Student: A phenylalanine on one of the target's helices, surrounded by binder side chains, marks this site. The target is an acyl-CoA thioesterase from a Deltaproteobacteria bacterium.

Target sequence: MAAFEHRLRVRFQHTDPAGIVFFANIFVYCHEAFEEFLRAGGLPLEEFLSGKRKQVLPLGHAEADFKRPFRYGTLVTVRVSVGRVGERSFRLEYELSDEAGEQLATAATAHIAVDRATGQSTALDPQLKSFLEKYARPA

Starting minibinder: GYYATEGKAFIAAAKDESQNLYNLKYYIAYRQDKDGELYKFIMRNGIPTQEPVTEEDRKLAKKYGLN

Predicted starting complex, target first:
């Protein structure tokens, strides 16, 4: 099973006065890892946002299961893998761990390819689909 | 609690709002803590505003496997 890793430090603005991350902010960390994952595949998100590619990749769903607290200053490893690759959509899966290798959370995001001009769902960009399939979990 | 401690979370995208959710610009975030308490927030540009949980929200949470 192939995986991509991205590291980031918990940011002050994401925490409460006790230094614990407000839960929704972990999706910012997942999205950051997603952005870097696409860049590593030669598919930087800015090409979709700028209109260089004819589709956008909106987030249709995200979920998380928290195991341990995210504290200010923790260096988090976000391990990205591809769950399911459909014709028009894909699911990414995330494992978030600390420096000791302890699991902090798992998460998943579902993304839908949408034609920029029509606003309708569309087939995944072929280069994107090929890249995702290299990282897809075995059936 | 609504902080990143033990519990579950999900977010919802309105289909006609998908571009906003794509950039984490505007979306609804739900959290259920380990005691089963459900919390709802509207997220705007990273800023949470807590909202009352409705019966529709509880039905949506059940659909996503919460409580």
């Amino acid at each position: 099973m192939a995986a991509f890793e991205h590291r980031l430090r918990v940011r002050f603005q994401h925490t409460d006065p006790a230094g614990i991350v407000f839960f929704a902010n972990i999706f910012v960390y997942c999205h950051e890892a997603f952005e870097e994952f696409l860049r590593a595949g030669g598919l930087p998100l800015e090409e979709f946002l700028s209109g260089k590619r004819k589709q956008v990749l909106p987030l249709g769903h995200a979920e998380a299961d928290f195991k341990r607290p995210f504290r200010y200053g923790t260096l988090v490893t976000v391990r990205v893998s591809v769950g399911r690759v459909g014709e028009r959509s894909f699911r990414l899966e995330y494992e978030l761990s600390d420096e000791a290798g302890e699991q902090l959370a798992t998460a998943a995001t579902a993304h839908i390819a949408v034609d920029r001009a029509t606003g309708q769902s569309t087939a995944l960009d072929p280069q994107l689909k090929s890249f995702l399939e290299k990282y897809a979990r075995p059936a | 609690g609504y902080y990143a401690t033990e519990g579950k979370a999900f977010i919802a995208a309105a289909k006609d709002e998908s571009q906003n959710l794509y950039n984490l610009k505007y979306y609804i975030a739900y959290r259920q803590d380990k005691d089963g308490e459900l919390y709802k927030f509207i997220m705007r540009n990273g800023i949470p505003t807590q909202e009352p949980v409705t019966e529709e929200d509880r039905k949506l949470a059940k659909k996503y496997g919460l409580n």

How do they meet?

Tutor: That residue is target F23. The binder's sheet covers it and neighboring F22, while the binder's first strand pairs with target A62, A64 and F66. All structures and binding effects here come from computation, not measurement.

Student: Is binder Y2->Q + I11->E + Y30->F + R31->K expected to enhance or reduce affinity?

Tutor: Expected to reduce it greatly, with no reliable pose. I11 packs on target F27 and A62, where a charge is probably unwelcome, but Y2 and R31, both touching target F23, change too.

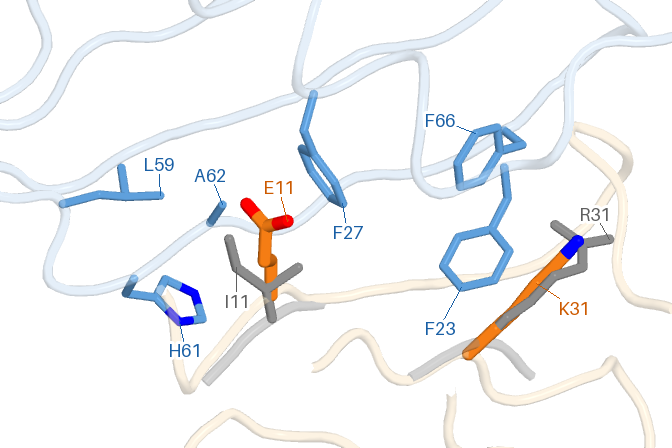
I11->E and R31->K near target F23, F27 and A62, with old side chains gray, new ones orange and target residues blue. Dashes in these pictures mark polar contacts in a single prediction; the text goes by what most predictions agree on, which may be fewer bonds.

Student: What is the expected affinity change for A12->R + G65->L?

Tutor: An increase, so this becomes the parent sequence. Neither position touches the target steadily before or after, so contacts don't explain it. Leucine might steady the binder's helix better than glycine.

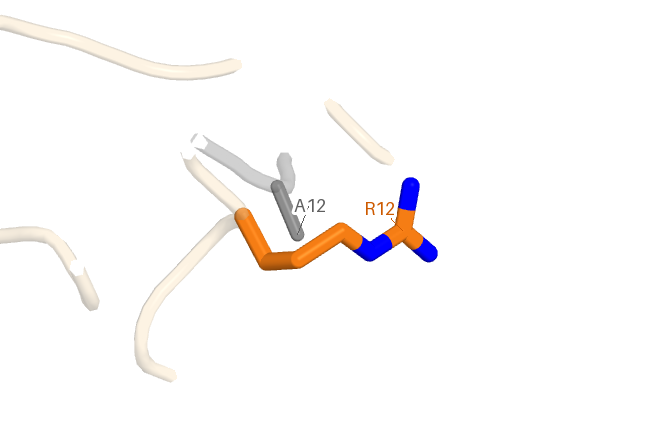
A12->R, with no target residue close enough to draw.

Student: Up, down or flat: how does Y3->L + Y64->W affect predicted binding?

Tutor: Flat, so the parent sequence stays. L3 keeps target I20 and trades F22 for D16. W64 keeps target H61 and adds a hydrogen bond to E63, without net benefit.

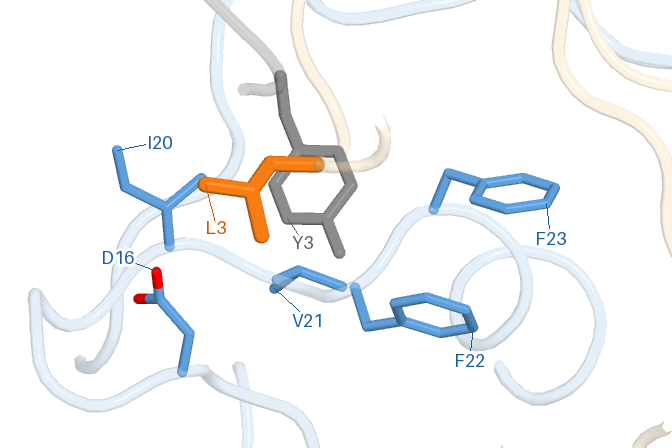
Y3->L near target D16, I20 and F22.

Student: Does Y3->I + G7->N + A9->Y + Y30->W do anything to predicted binding?

Tutor: Yes, it weakens it severely, leaving no dependable pose. Binder G7 and A9 make backbone hydrogen bonds to target F66 and A64. Larger side chains may obstruct that pairing, though no mutation is tested alone.

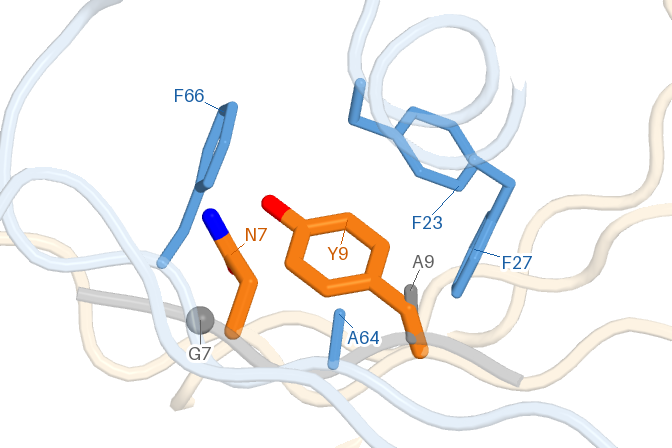
A9->Y and G7->N near target F23, F27, A64 and F66.

Student: Should Y22->S + A29->V enhance or reduce affinity?

Tutor: It is expected to reduce it. Y22 only grazes target P58 and L59, whereas S22 touches P58 and makes a backbone hydrogen bond with H31. V29 reaches beyond target F23 to A24 and F27. Added contacts don't explain a loss, but valine may crowd that helix.

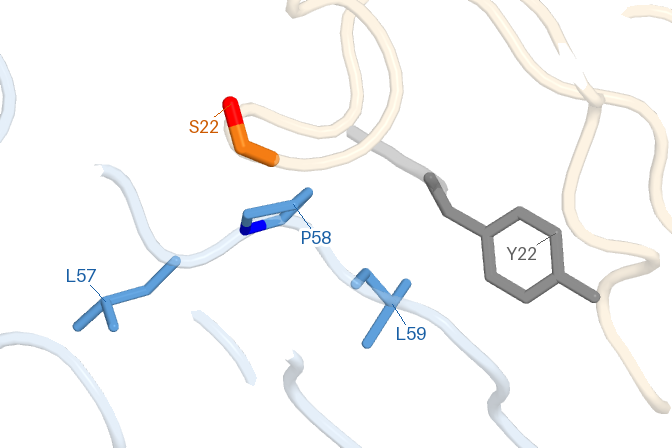
Y22->S near target L57, P58 and L59, with the old binder laid onto the new pose.

Student: What affinity change is expected from I11->Q + G46->A?

Tutor: A large decrease, despite new contacts elsewhere. Q11 keeps its backbone bond to target A62 and touches F27, but stops packing on A62. A polar amide probably suits this greasy spot poorly. A46 also loses glycine's faint contact with target N25.

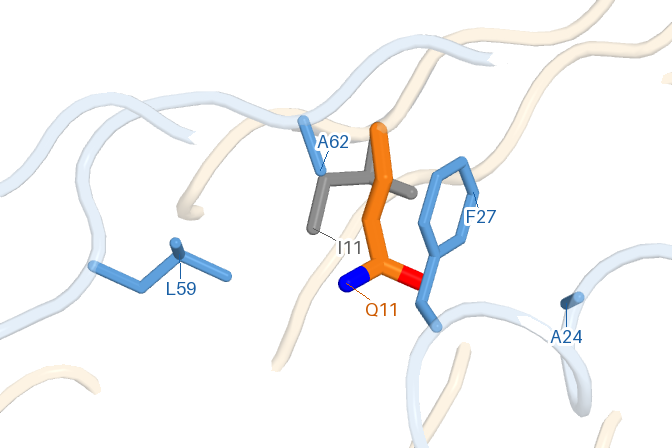
I11->Q near target F27 and A62.

Student: Does predicted binding go up, down or stay flat with G7->S + A9->R?

Tutor: Far down, and no credible pose emerges. Binder A9 tucks against target F23, F27 and F66, a hydrophobic niche that seems ill suited to a long, charged arginine. Losing the glycine may contribute.

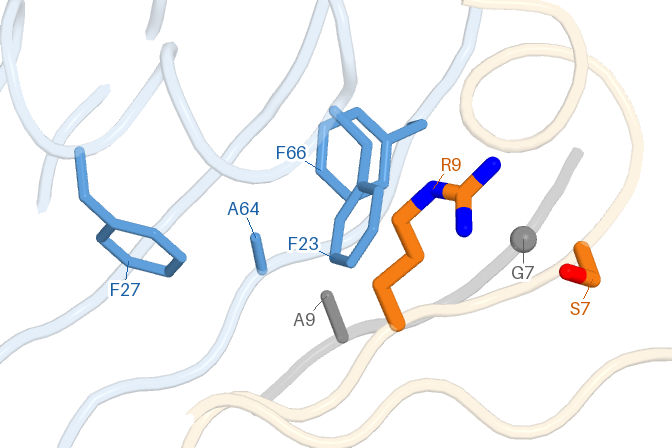
A9->R and G7->S near target F23, F27, A64 and F66.

Student: Does Y22->V + Q50->E matter for predicted binding?

Tutor: Yes, it strengthens it, and both mutations are kept. V22 turns a glancing contact into packing and a backbone hydrogen bond with target L59, plausibly anchoring the loop. Position 50 stays out of contact. Elsewhere, binder Y27 gains target A24 and binder G46 bonds to target N25, while binder A9 loses target F66.

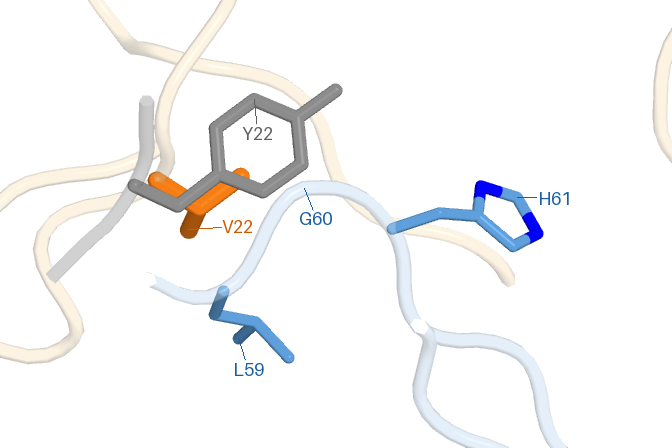
Y22->V near target L59, G60 and H61.

Student: Is Y3->F + A9->L expected to be enhancing or reducing?

Tutor: Reducing. F3 loses target P69 and hardly reaches F22. L9 keeps its backbone bond and adds packing on target I26, F27 and A64. Every variant enlarging position 9 so far fares worse, suggesting limited room, although other mutations always accompany it.

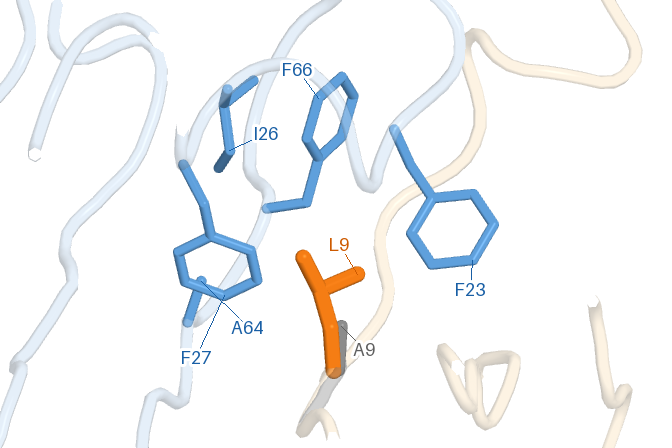
A9->L among target F23, I26, F27, A64 and F66.

Student: What is the expected affinity change for N20->Y + V22->W + R31->F + E51->S?

Tutor: An increase, and all four enter the parent sequence. N20 only brushes target L59 and G60, but Y20 packs on P58, I112 and V114. W22 covers target V56, P58 and V114, while binder L21 takes over the backbone bond to target L59. F31 adds target F66 to F23, and position 51 remains out of contact. Rings covering nonpolar surface probably help, but the credit is shared.

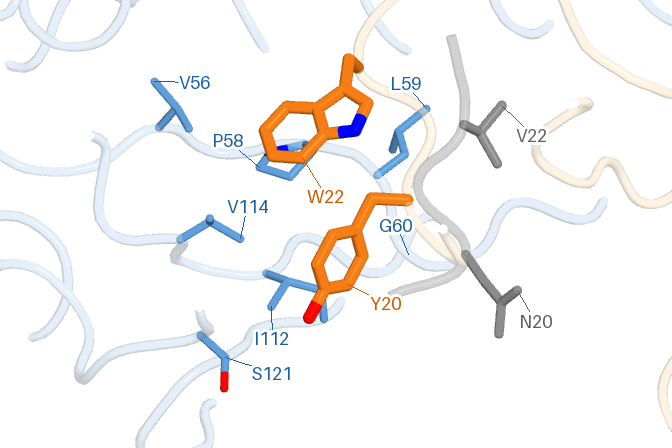
N20->Y and V22->W near target V56, P58, I112 and V114.

Student: Up, down or flat for predicted binding with L24->V + F31->Q?

Tutor: Sharply down. L24 rests on target F27, V28 and H31, whereas the shorter valine has no steady contact. Q31 keeps target F23 but loses F66, and binder W22 slips off target V56. The loss of hydrophobic cover is a likely cause.

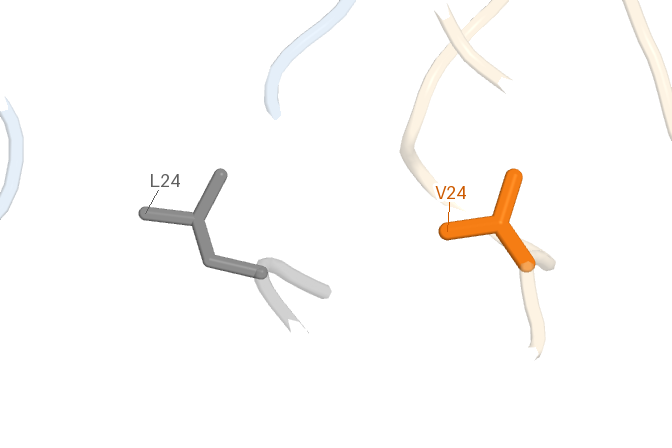
L24->V, with the old binder laid onto the new pose and no target residue close enough to draw.

Student: Does Y3->F + I11->F + A29->S + F31->L change predicted binding at all?

Tutor: Yes, it weakens it drastically, with no trustworthy pose. These binder positions touch target F22, F23, F27, A62 and F66 in the parent sequence. Reshaping so much of the center may spoil the fit, but no single cause stands out.

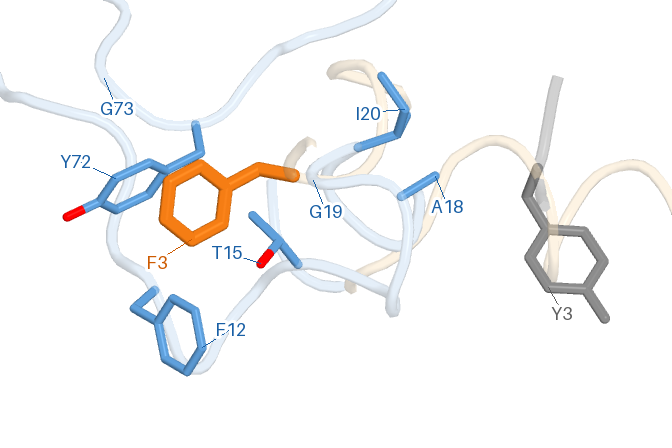
Y3->F near target T15, A18 and I20, with the variant laid onto the earlier design's pose.

Student: Would E6->D + F31->N enhance or reduce affinity?

Tutor: It is predicted to reduce it. The shorter D6 loses target K67 and only skims F66. N31, like glutamine, touches target F23 but not F66, suggesting that an aromatic ring bridges the two better.

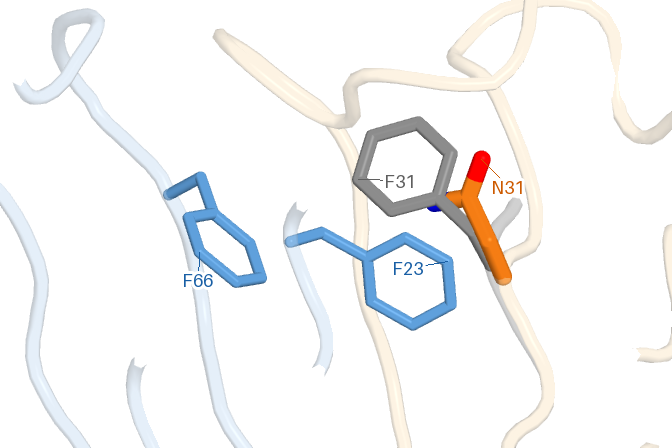
F31->N near target F23 and F66.

Student: What affinity change is expected for K8->R + I11->F?

Tutor: A decrease. R8 still touches target D65 but lacks lysine's salt bridge. F11 keeps isoleucine's contacts and adds target A24, while binder Y27 loses its packing there. The ring may displace that neighbor, though the lost salt bridge could matter as much.

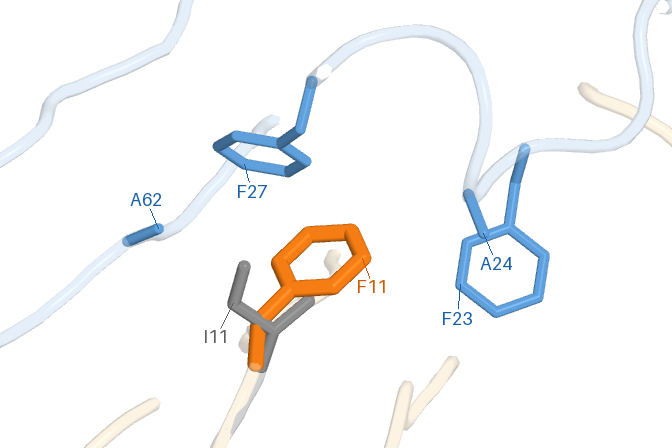
I11->F near target F23, A24, F27 and A62.

Student: Is predicted binding up, down or flat with L24->F + M43->F?

Tutor: Down. F24 still meets target F27, V28 and H31, and F43 still meets target F22 and A24. Binder Y27, however, loses both its packing and its hydrogen bond with target A24. The rigid rings may crowd it out.

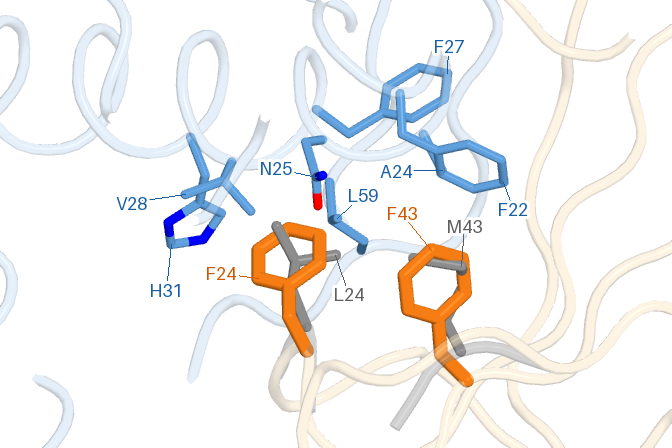
L24->F and M43->F near target F22, A24, F27, V28 and H31.

Student: Does G1->Q + L21->S do anything to predicted binding?

Tutor: Yes, it weakens it. Position 1 makes no steady contact either way. S21 gives up both leucine's packing and its backbone bond with target L59, and binder W22 loses target V114. Leucine probably holds this loop in place.

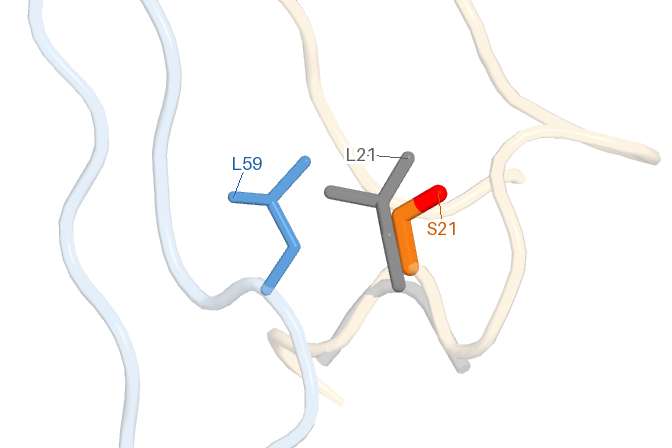
L21->S near target L59.

Student: Is E6->R + F41->Y expected to enhance or reduce affinity?

Tutor: Neither, so it isn't kept. Y41 packs on target F22 and F23 just as phenylalanine does. R6 still touches target K67, now bringing like charges together, with no evident net cost.

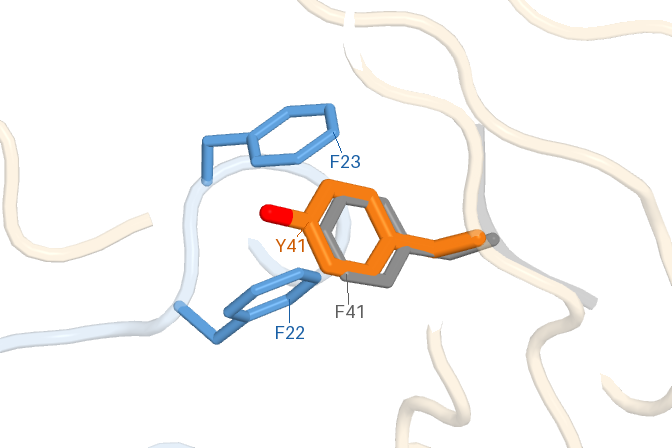
F41->Y near target F22 and F23.

Student: What is the expected affinity change for E6->D + G7->D + F10->K + A29->G?

Tutor: A large decrease, with no convincing pose. In the parent sequence, binder G7 pairs with target F66, binder F10 lies on target E63, and binder A29 on target F23. New charges may upset the pairing strand, and glycine may loosen the sheet, but these effects can't be separated.

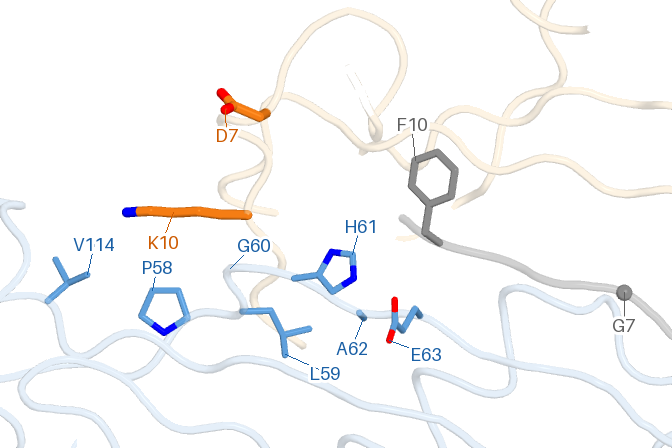
F10->K and G7->D, with target H61, A62 and E63 drawn and the variant laid onto the earlier design's pose.

Student: Up, down or flat: how does Y2->P + K25->N affect predicted binding?

Tutor: Up, and both are kept. P2 gives up tyrosine's packing on target F22, and position 25 has no steady contact before or after. The contacts don't account for the gain, though loop shape might.

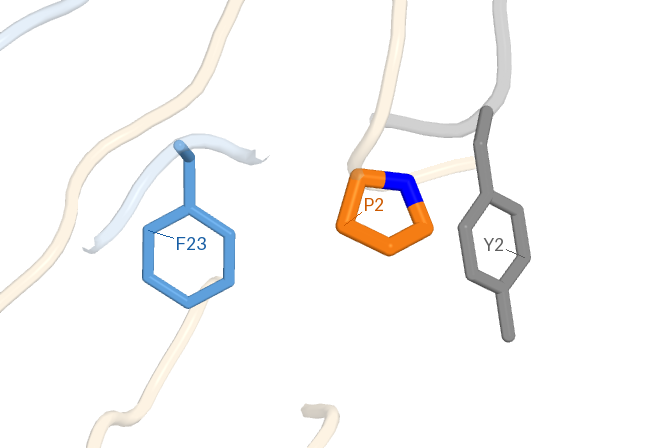
Y2->P near target F23, with the old binder laid onto the new pose.

Student: Which design comes out best?

Tutor: This last one, with a confidently modelled interface and far better predicted binding than the start. It carries Y2->P + A12->R + N20->Y + Y22->W + K25->N + R31->F + Q50->E + E51->S + G65->L.

Final sequence: GPYATEGKAFIRAAKDESQYLWNLNYYIAYFQDKDGELYKFIMRNGIPTESPVTEEDRKLAKKYLLN

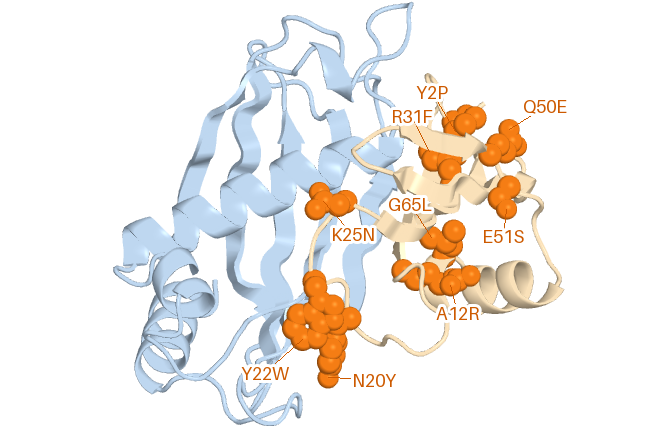
The final complex, with the target pale blue, the binder pale orange and side chains that differ from the start as orange spheres.

Student: So what does this target want from a binder?

Tutor: The predictions favor a strand paired with target F66, A64 and A62, with binder G7 and A9 kept small, K8 bridging to target D65, and I11 against target F27. Around target F22 and F23, they favor binder A29, F31, M43 and an aromatic at 41. Binder Y20 and W22 cover the nonpolar patch around target P58 and V114, binder L21 holds target L59, and binder L24 and Y27 rest on the target helix.

They disfavor bulk at binder positions 7 and 9, polar side chains at 11, 21 and 31, and rings at 11, 24 or 43 that may dislodge Y27. Since mutations always come in groups, each preference is an inference, but a snug fit seems to matter more than extra contacts.